The target is a HEAT repeat domain-containing protein from Klebsiella pneumoniae.

Target sequence: ILTKDKGRWKESIPYVSSLLTHDSVKIQAKALWLLGVMGLVYPLSVQDAVPVIASFFDSPEPLLRERAINALGRIGRGDYSLIEPYWT

Starting binder: MSMKELLMGLYAFILVLIEEYGYSEEEVRRNVFEADEDDDDDDLGGFVADLSPEEREAVKEPVEEFLDKYFEEEEQQ

Nothing here has been measured: all structures and outcomes come from computational prediction.

Predicted effect on affinity, D42E: essentially none. In the binder's acidic loop, Asp42 forms a salt bridge with target Arg67. The longer glutamate pairs with target Lys26 instead, touches Leu63 and keeps a backbone hydrogen bond to Arg67. Trading one salt bridge for another probably evens out. The starting design remains the template, meaning the best design so far.

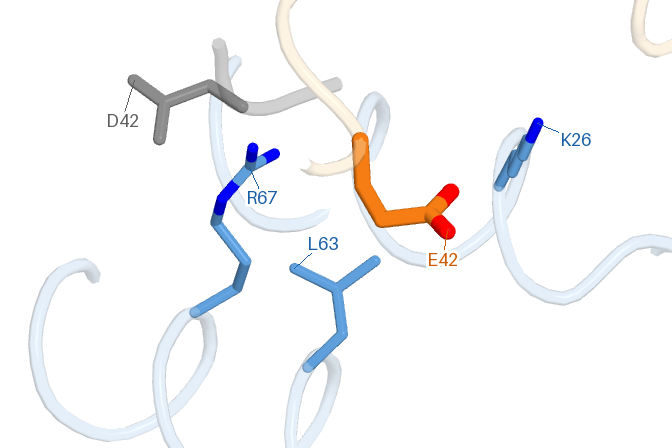
D42E with target Lys26, Leu63 and Arg67; in the close-ups, old side chains are gray, new ones orange and target residues blue. These views use one predicted model apiece and draw its polar contacts as dashes; only those that persist from model to model count as bonds in the text.

The K4E+M8K+Y21E+G45S candidate has been compared with the template, and its predicted binding is worse. In the binder's first helix, Glu4 gives up target Tyr15, though Lys8 still lies against it. Replacing Tyr21 with glutamate removes a ring from target Trp33 and Val37, and loop residue Ser45 lacks the glycine's backbone hydrogen bond to target Lys30. Binder Val16 and Leu44 also leave Trp33. Uncovering that tryptophan is a plausible cost, but no single mutation can be blamed.

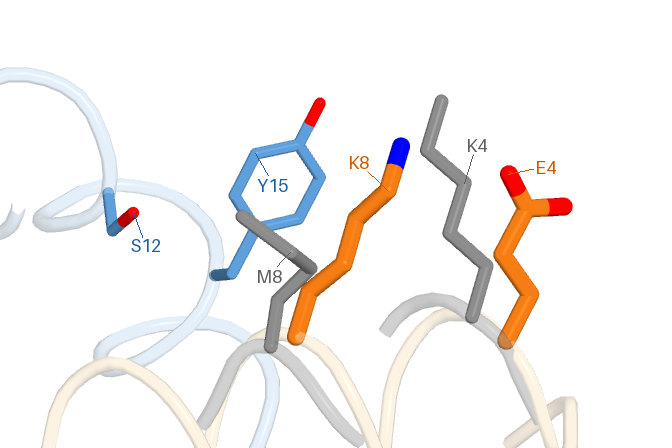
M8K and K4E beside target Ser12 and Tyr15.

Let's talk about D43N. It isn't expected to change binding. Binder Asp43 only grazes target Lys30 and Arg67, so its charge may be doing little. Asparagine adds a backbone hydrogen bond to Lys30, while the first helix loses some packing on target Tyr15 and Trp9.

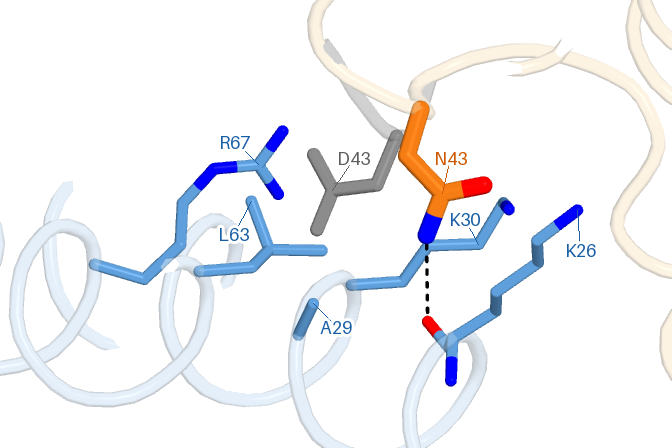
D43N near target Lys26, Lys30, Leu63 and Arg67.

With L15F+L17V+L51V+F66H in place, the binder roughly matches the template in predicted affinity. Binder Leu15 rests on target Arg8 and Trp9, whereas the larger phenylalanine meets Lys6, Trp9 and Tyr42. Position 17 only brushes target Trp33 either way. The shorter Val51 loses target His22 and Ile27, and His66, in the third helix, picks up target Gly7. The binder also shifts on the target, with gains and losses that seem to cancel.

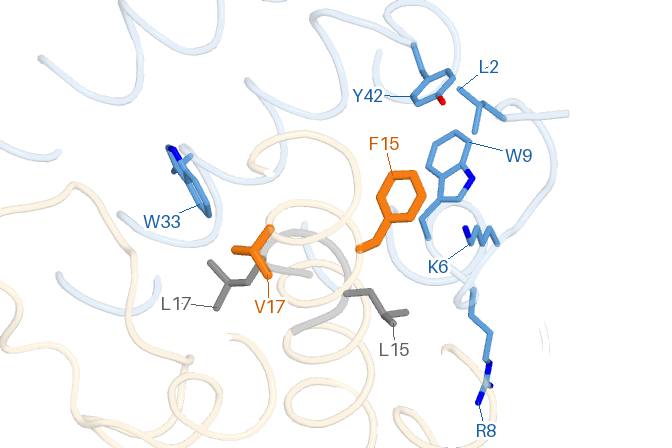
L15F and L17V with target Lys6, Arg8, Trp9, Trp33 and Tyr42.

K4A+E5D+F13L+Y21F is worth a look, because it is predicted to impair binding. Binder Ala4 no longer reaches target Tyr15, though Asp5 still does. Phe13 spans target Lys30 and Leu34, but leucine there keeps only Leu34. Phe21 preserves the tyrosine's contacts with target Trp33 and Val37, while binder Asp50 loses its backbone hydrogen bond to target Ser24. All four side chains get smaller, so thinner packing may be the shared cost.

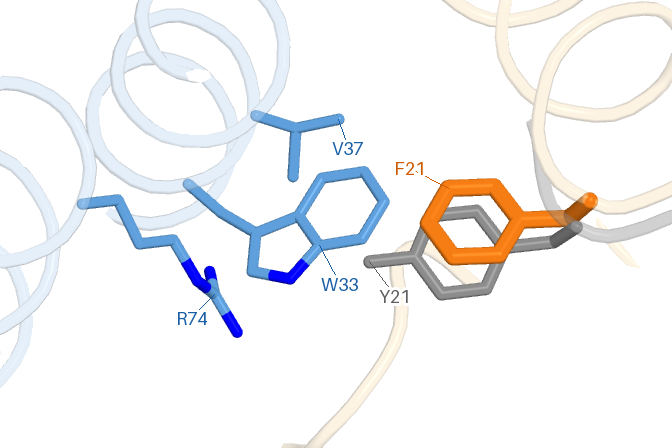
Y21F beside target Trp33, Val37 and Arg74.

Effect on affinity, D43V: none expected. Where the binder's aspartate makes only glancing contact, valine leans on target Arg67, and binder Tyr21 slips off target Val37. As with asparagine, removing this loop charge appears to cost little.

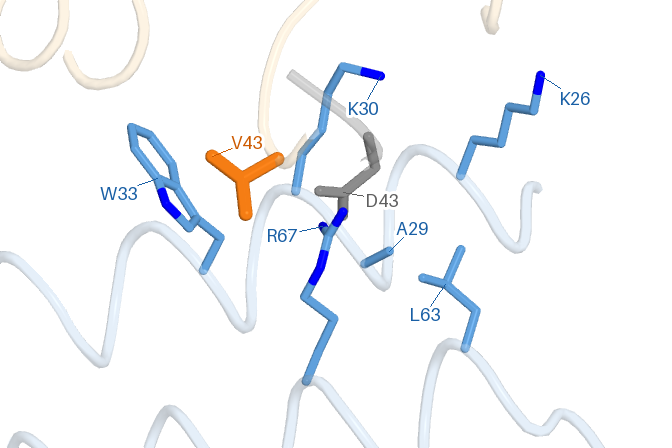
D43V among target Lys26, Lys30, Trp33, Leu63 and Arg67.

The D50Q candidate has been set against the template, and its modelled binding is worse. Binder Asp50 is a loop residue that forms a salt bridge with target Lys30, makes a backbone hydrogen bond to Ser24 and lies against Lys26 and Ile27. Neutral glutamine keeps the packing and a hydrogen bond to Ser24, but cannot form the salt bridge. Binder Asp42 takes over Lys30, Gly45 loses its bond to that lysine, and Leu44 leaves target Trp33. The cost may lie in this wider loop rearrangement as much as in the missing charge.

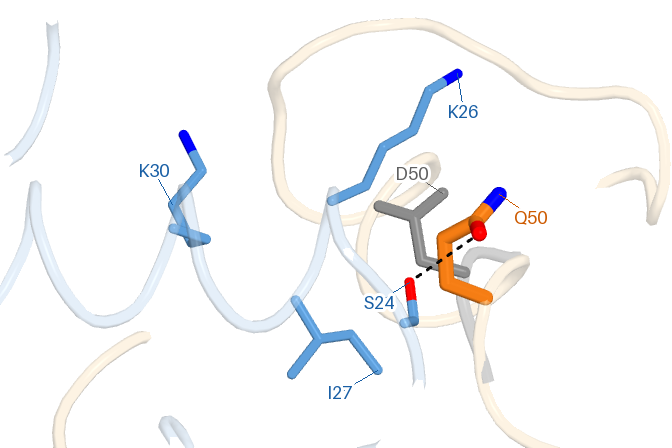
D50Q with target Ser24, Lys26, Ile27 and Lys30.

Let's talk about E20Q. It leaves predicted binding about where it was. Glu20, in the binder's first helix, rests against target Trp9, while glutamine hydrogen-bonds to target Lys6 instead. The two side chains are similar in size and both polar, and the exchange looks even.

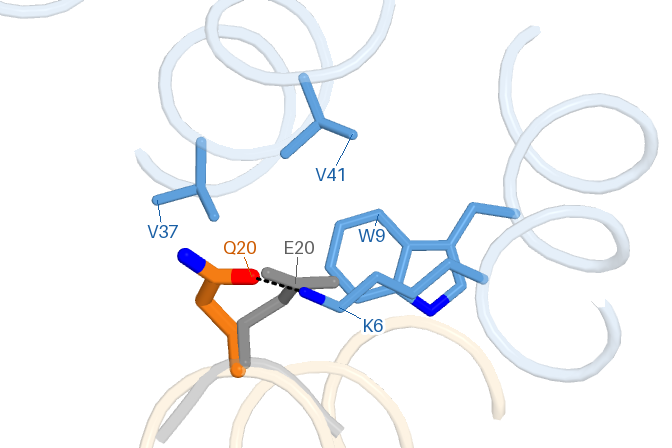
E20Q near target Lys6, Trp9, Val37 and Val41.

With E74D in place, the binder is predicted to match the template. This position in the third helix has no lasting contact with the target before or after, so shortening the side chain has little to disturb.

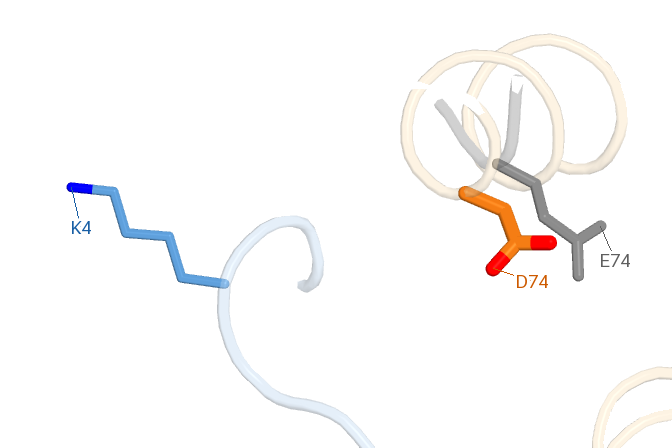
E74D and target Lys4.

M1R+E5I+L17Q+F47Q deserves a look, because it is predicted to impair binding severely. The candidate has no reliable bound structure, so only the old contacts can guide us. Binder Met1 covers target Ser18, Leu19 and His22, and Phe47 covers Leu19, Ile27 and Lys30. Glu5 touches target Tyr15, and Leu17 hardly reaches the target. Putting charged or polar groups in place of both hydrophobic residues around Leu19 is a likely cause, though neither mutation is tested alone.

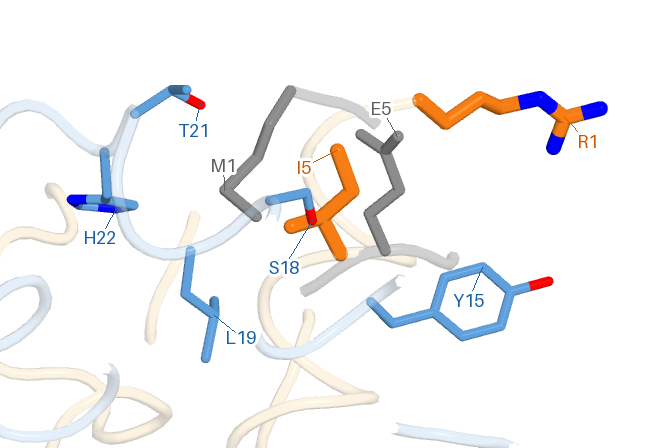
M1R and E5I, laid onto the earlier design's pose, with target Tyr15, Ser18, Leu19 and His22.

Expected effect on affinity, E5Q+A12T+E19Y+D50Q: little or none. Binder Gln5 keeps target Tyr15 and adds Ser18. Ala12 only skims the target, whereas the larger threonine fits against its Leu2, Val16 and Met38. Tyr19 forfeits the glutamate's salt bridge to target Arg8 and hydrogen bond to Trp9, and Gln50 retains only target Lys26 and Ile27. Since D50Q alone is unfavorable, something here may compensate, perhaps the added packing at position 12.

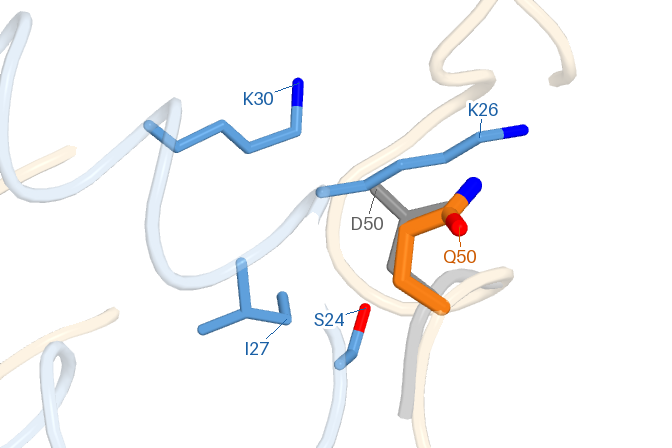
D50Q beside target Ser24, Lys26, Ile27 and Lys30.

The E5M candidate has been weighed against the template, and its predicted binding is equivalent. Methionine lies on target Tyr15 just as the binder's glutamate does, while binder Leu15 loses target Trp9. The Tyr15 contact apparently needs no negative charge.

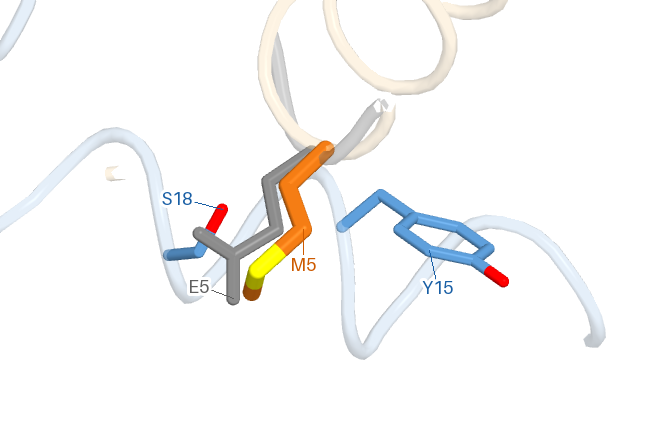
E5M with target Tyr15 and Ser18.

Let's talk about L15R. It is predicted to help binding. The leucine in the binder's first helix touches target Arg8 and Trp9, and arginine keeps only Arg8, bringing two positive charges close together. Binder Lys4 also loses target Tyr15, and Tyr21 loses Val37. Arginines can stack on one another, but these contacts don't explain the gain. L15R goes into the template.

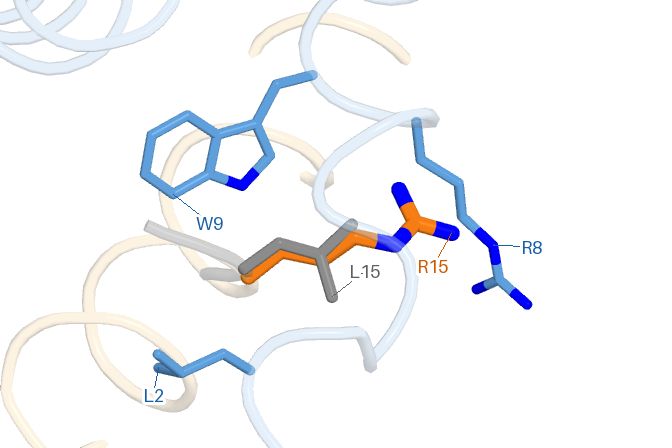
L15R near target Leu2, Arg8 and Trp9.

With M8K+D43E+L44K+G45S in place, the binder is predicted to outperform the template. The clearest change is at loop position 43: the template's aspartate has no stable contact, while the longer glutamate lies against target Trp33 and forms a salt bridge with Arg67. Binder Lys8 and Lys44 keep the contacts with target Tyr15 and Trp33 respectively, as a lysine's long carbon chain can rest on a ring. Ser45 retains the backbone bond to target Lys30, and binder Glu19 regains its hydrogen bond to target Trp9.

Glu43 is a plausible contributor, but the mutations arrive together. M8K and G45S also appear in an earlier, weaker candidate, so context seems to matter. All four are carried forward.

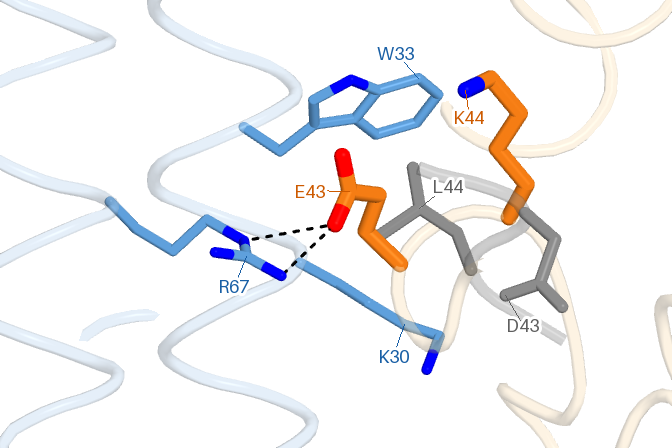
D43E and L44K with target Lys30, Trp33 and Arg67, the old binder laid onto the new pose.

K8Y+F13H+Y21G+E55R is worth examining, because it is predicted to weaken binding sharply. Binder Tyr8 still meets target Tyr15. Phe13 in this template covers target Lys30, Trp33 and Leu34, and the more polar histidine drops Trp33. Gly21 has no side chain to offer Trp33 or Val37, and Arg55, in the third helix, loses the glutamate's hydrogen bond to target His22. Binder Lys44 also leaves Trp33, and the bridge from Glu43 to target Arg67 breaks. A few new contacts along the first helix don't make up for this. Stripping Trp33 again looks costly, although the blame can't be divided.

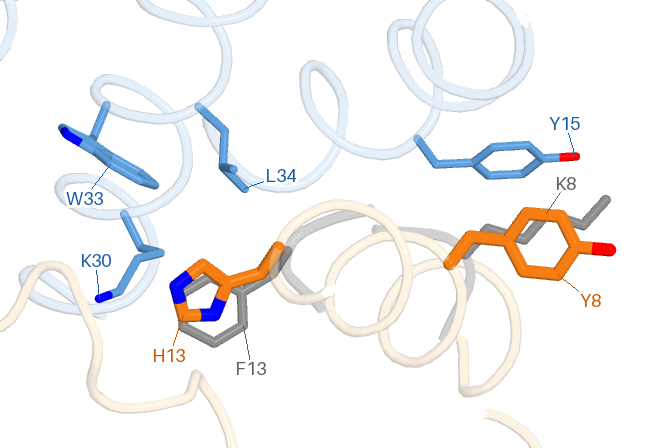
F13H and K8Y with target Tyr15, Lys30, Trp33 and Leu34.

Predicted effect on affinity, E20Y: beneficial. In the current template, binder Glu20 touches target Trp9 and forms a salt bridge with Lys6. Tyrosine gives up the bridge but spreads across Trp9, Val37 and Val41, and binder Arg15 now reaches Trp9 too. Glutamine makes no difference here in the starting design, which suggests that the gain comes from a ring covering hydrophobic surface more than from removing the charge. E20Y is kept.

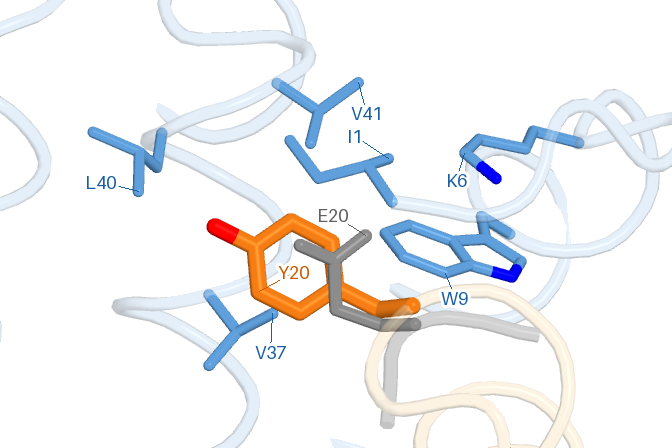
E20Y among target Lys6, Trp9, Val37, Leu40 and Val41.

That last candidate is the best overall. It carries M8K+L15R+E20Y+D43E+L44K+G45S, has a confidently modelled interface, and is predicted to bind far better than the starting design.

Final binder: MSMKELLKGLYAFIRVLIEYYGYSEEEVRRNVFEADEDDDDDEKSGFVADLSPEEREAVKEPVEEFLDKYFEEEEQQ

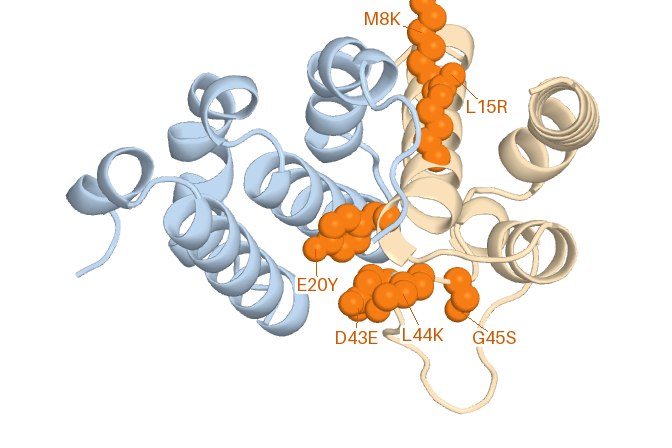
The final complex, with the target pale blue, the binder pale orange and the side chains that differ from the start as orange spheres.

For this target, the predictions favor a helix that covers Trp9, Trp33, Leu34, Val37 and Val41, using aromatic side chains at binder positions 13, 20 and 21 alongside Val16. They also favor keeping hydrophobic Met1 and Phe47 around target Leu19, although that evidence, like the case for positions 13 and 21, comes from combined mutations. Target Tyr15 accepts varied side chains at binder positions 5 and 8. Arginine is preferred to leucine at binder position 15, for reasons the contacts leave open.

On the target's basic patch, the predictions favor an acidic loop, with binder Asp50 paired to Lys30 and Glu43 reaching Arg67. The things to avoid are shrinking the binder's rings near target Trp33, making its partners for Leu19 polar, and neutralizing Asp50 without a compensating change.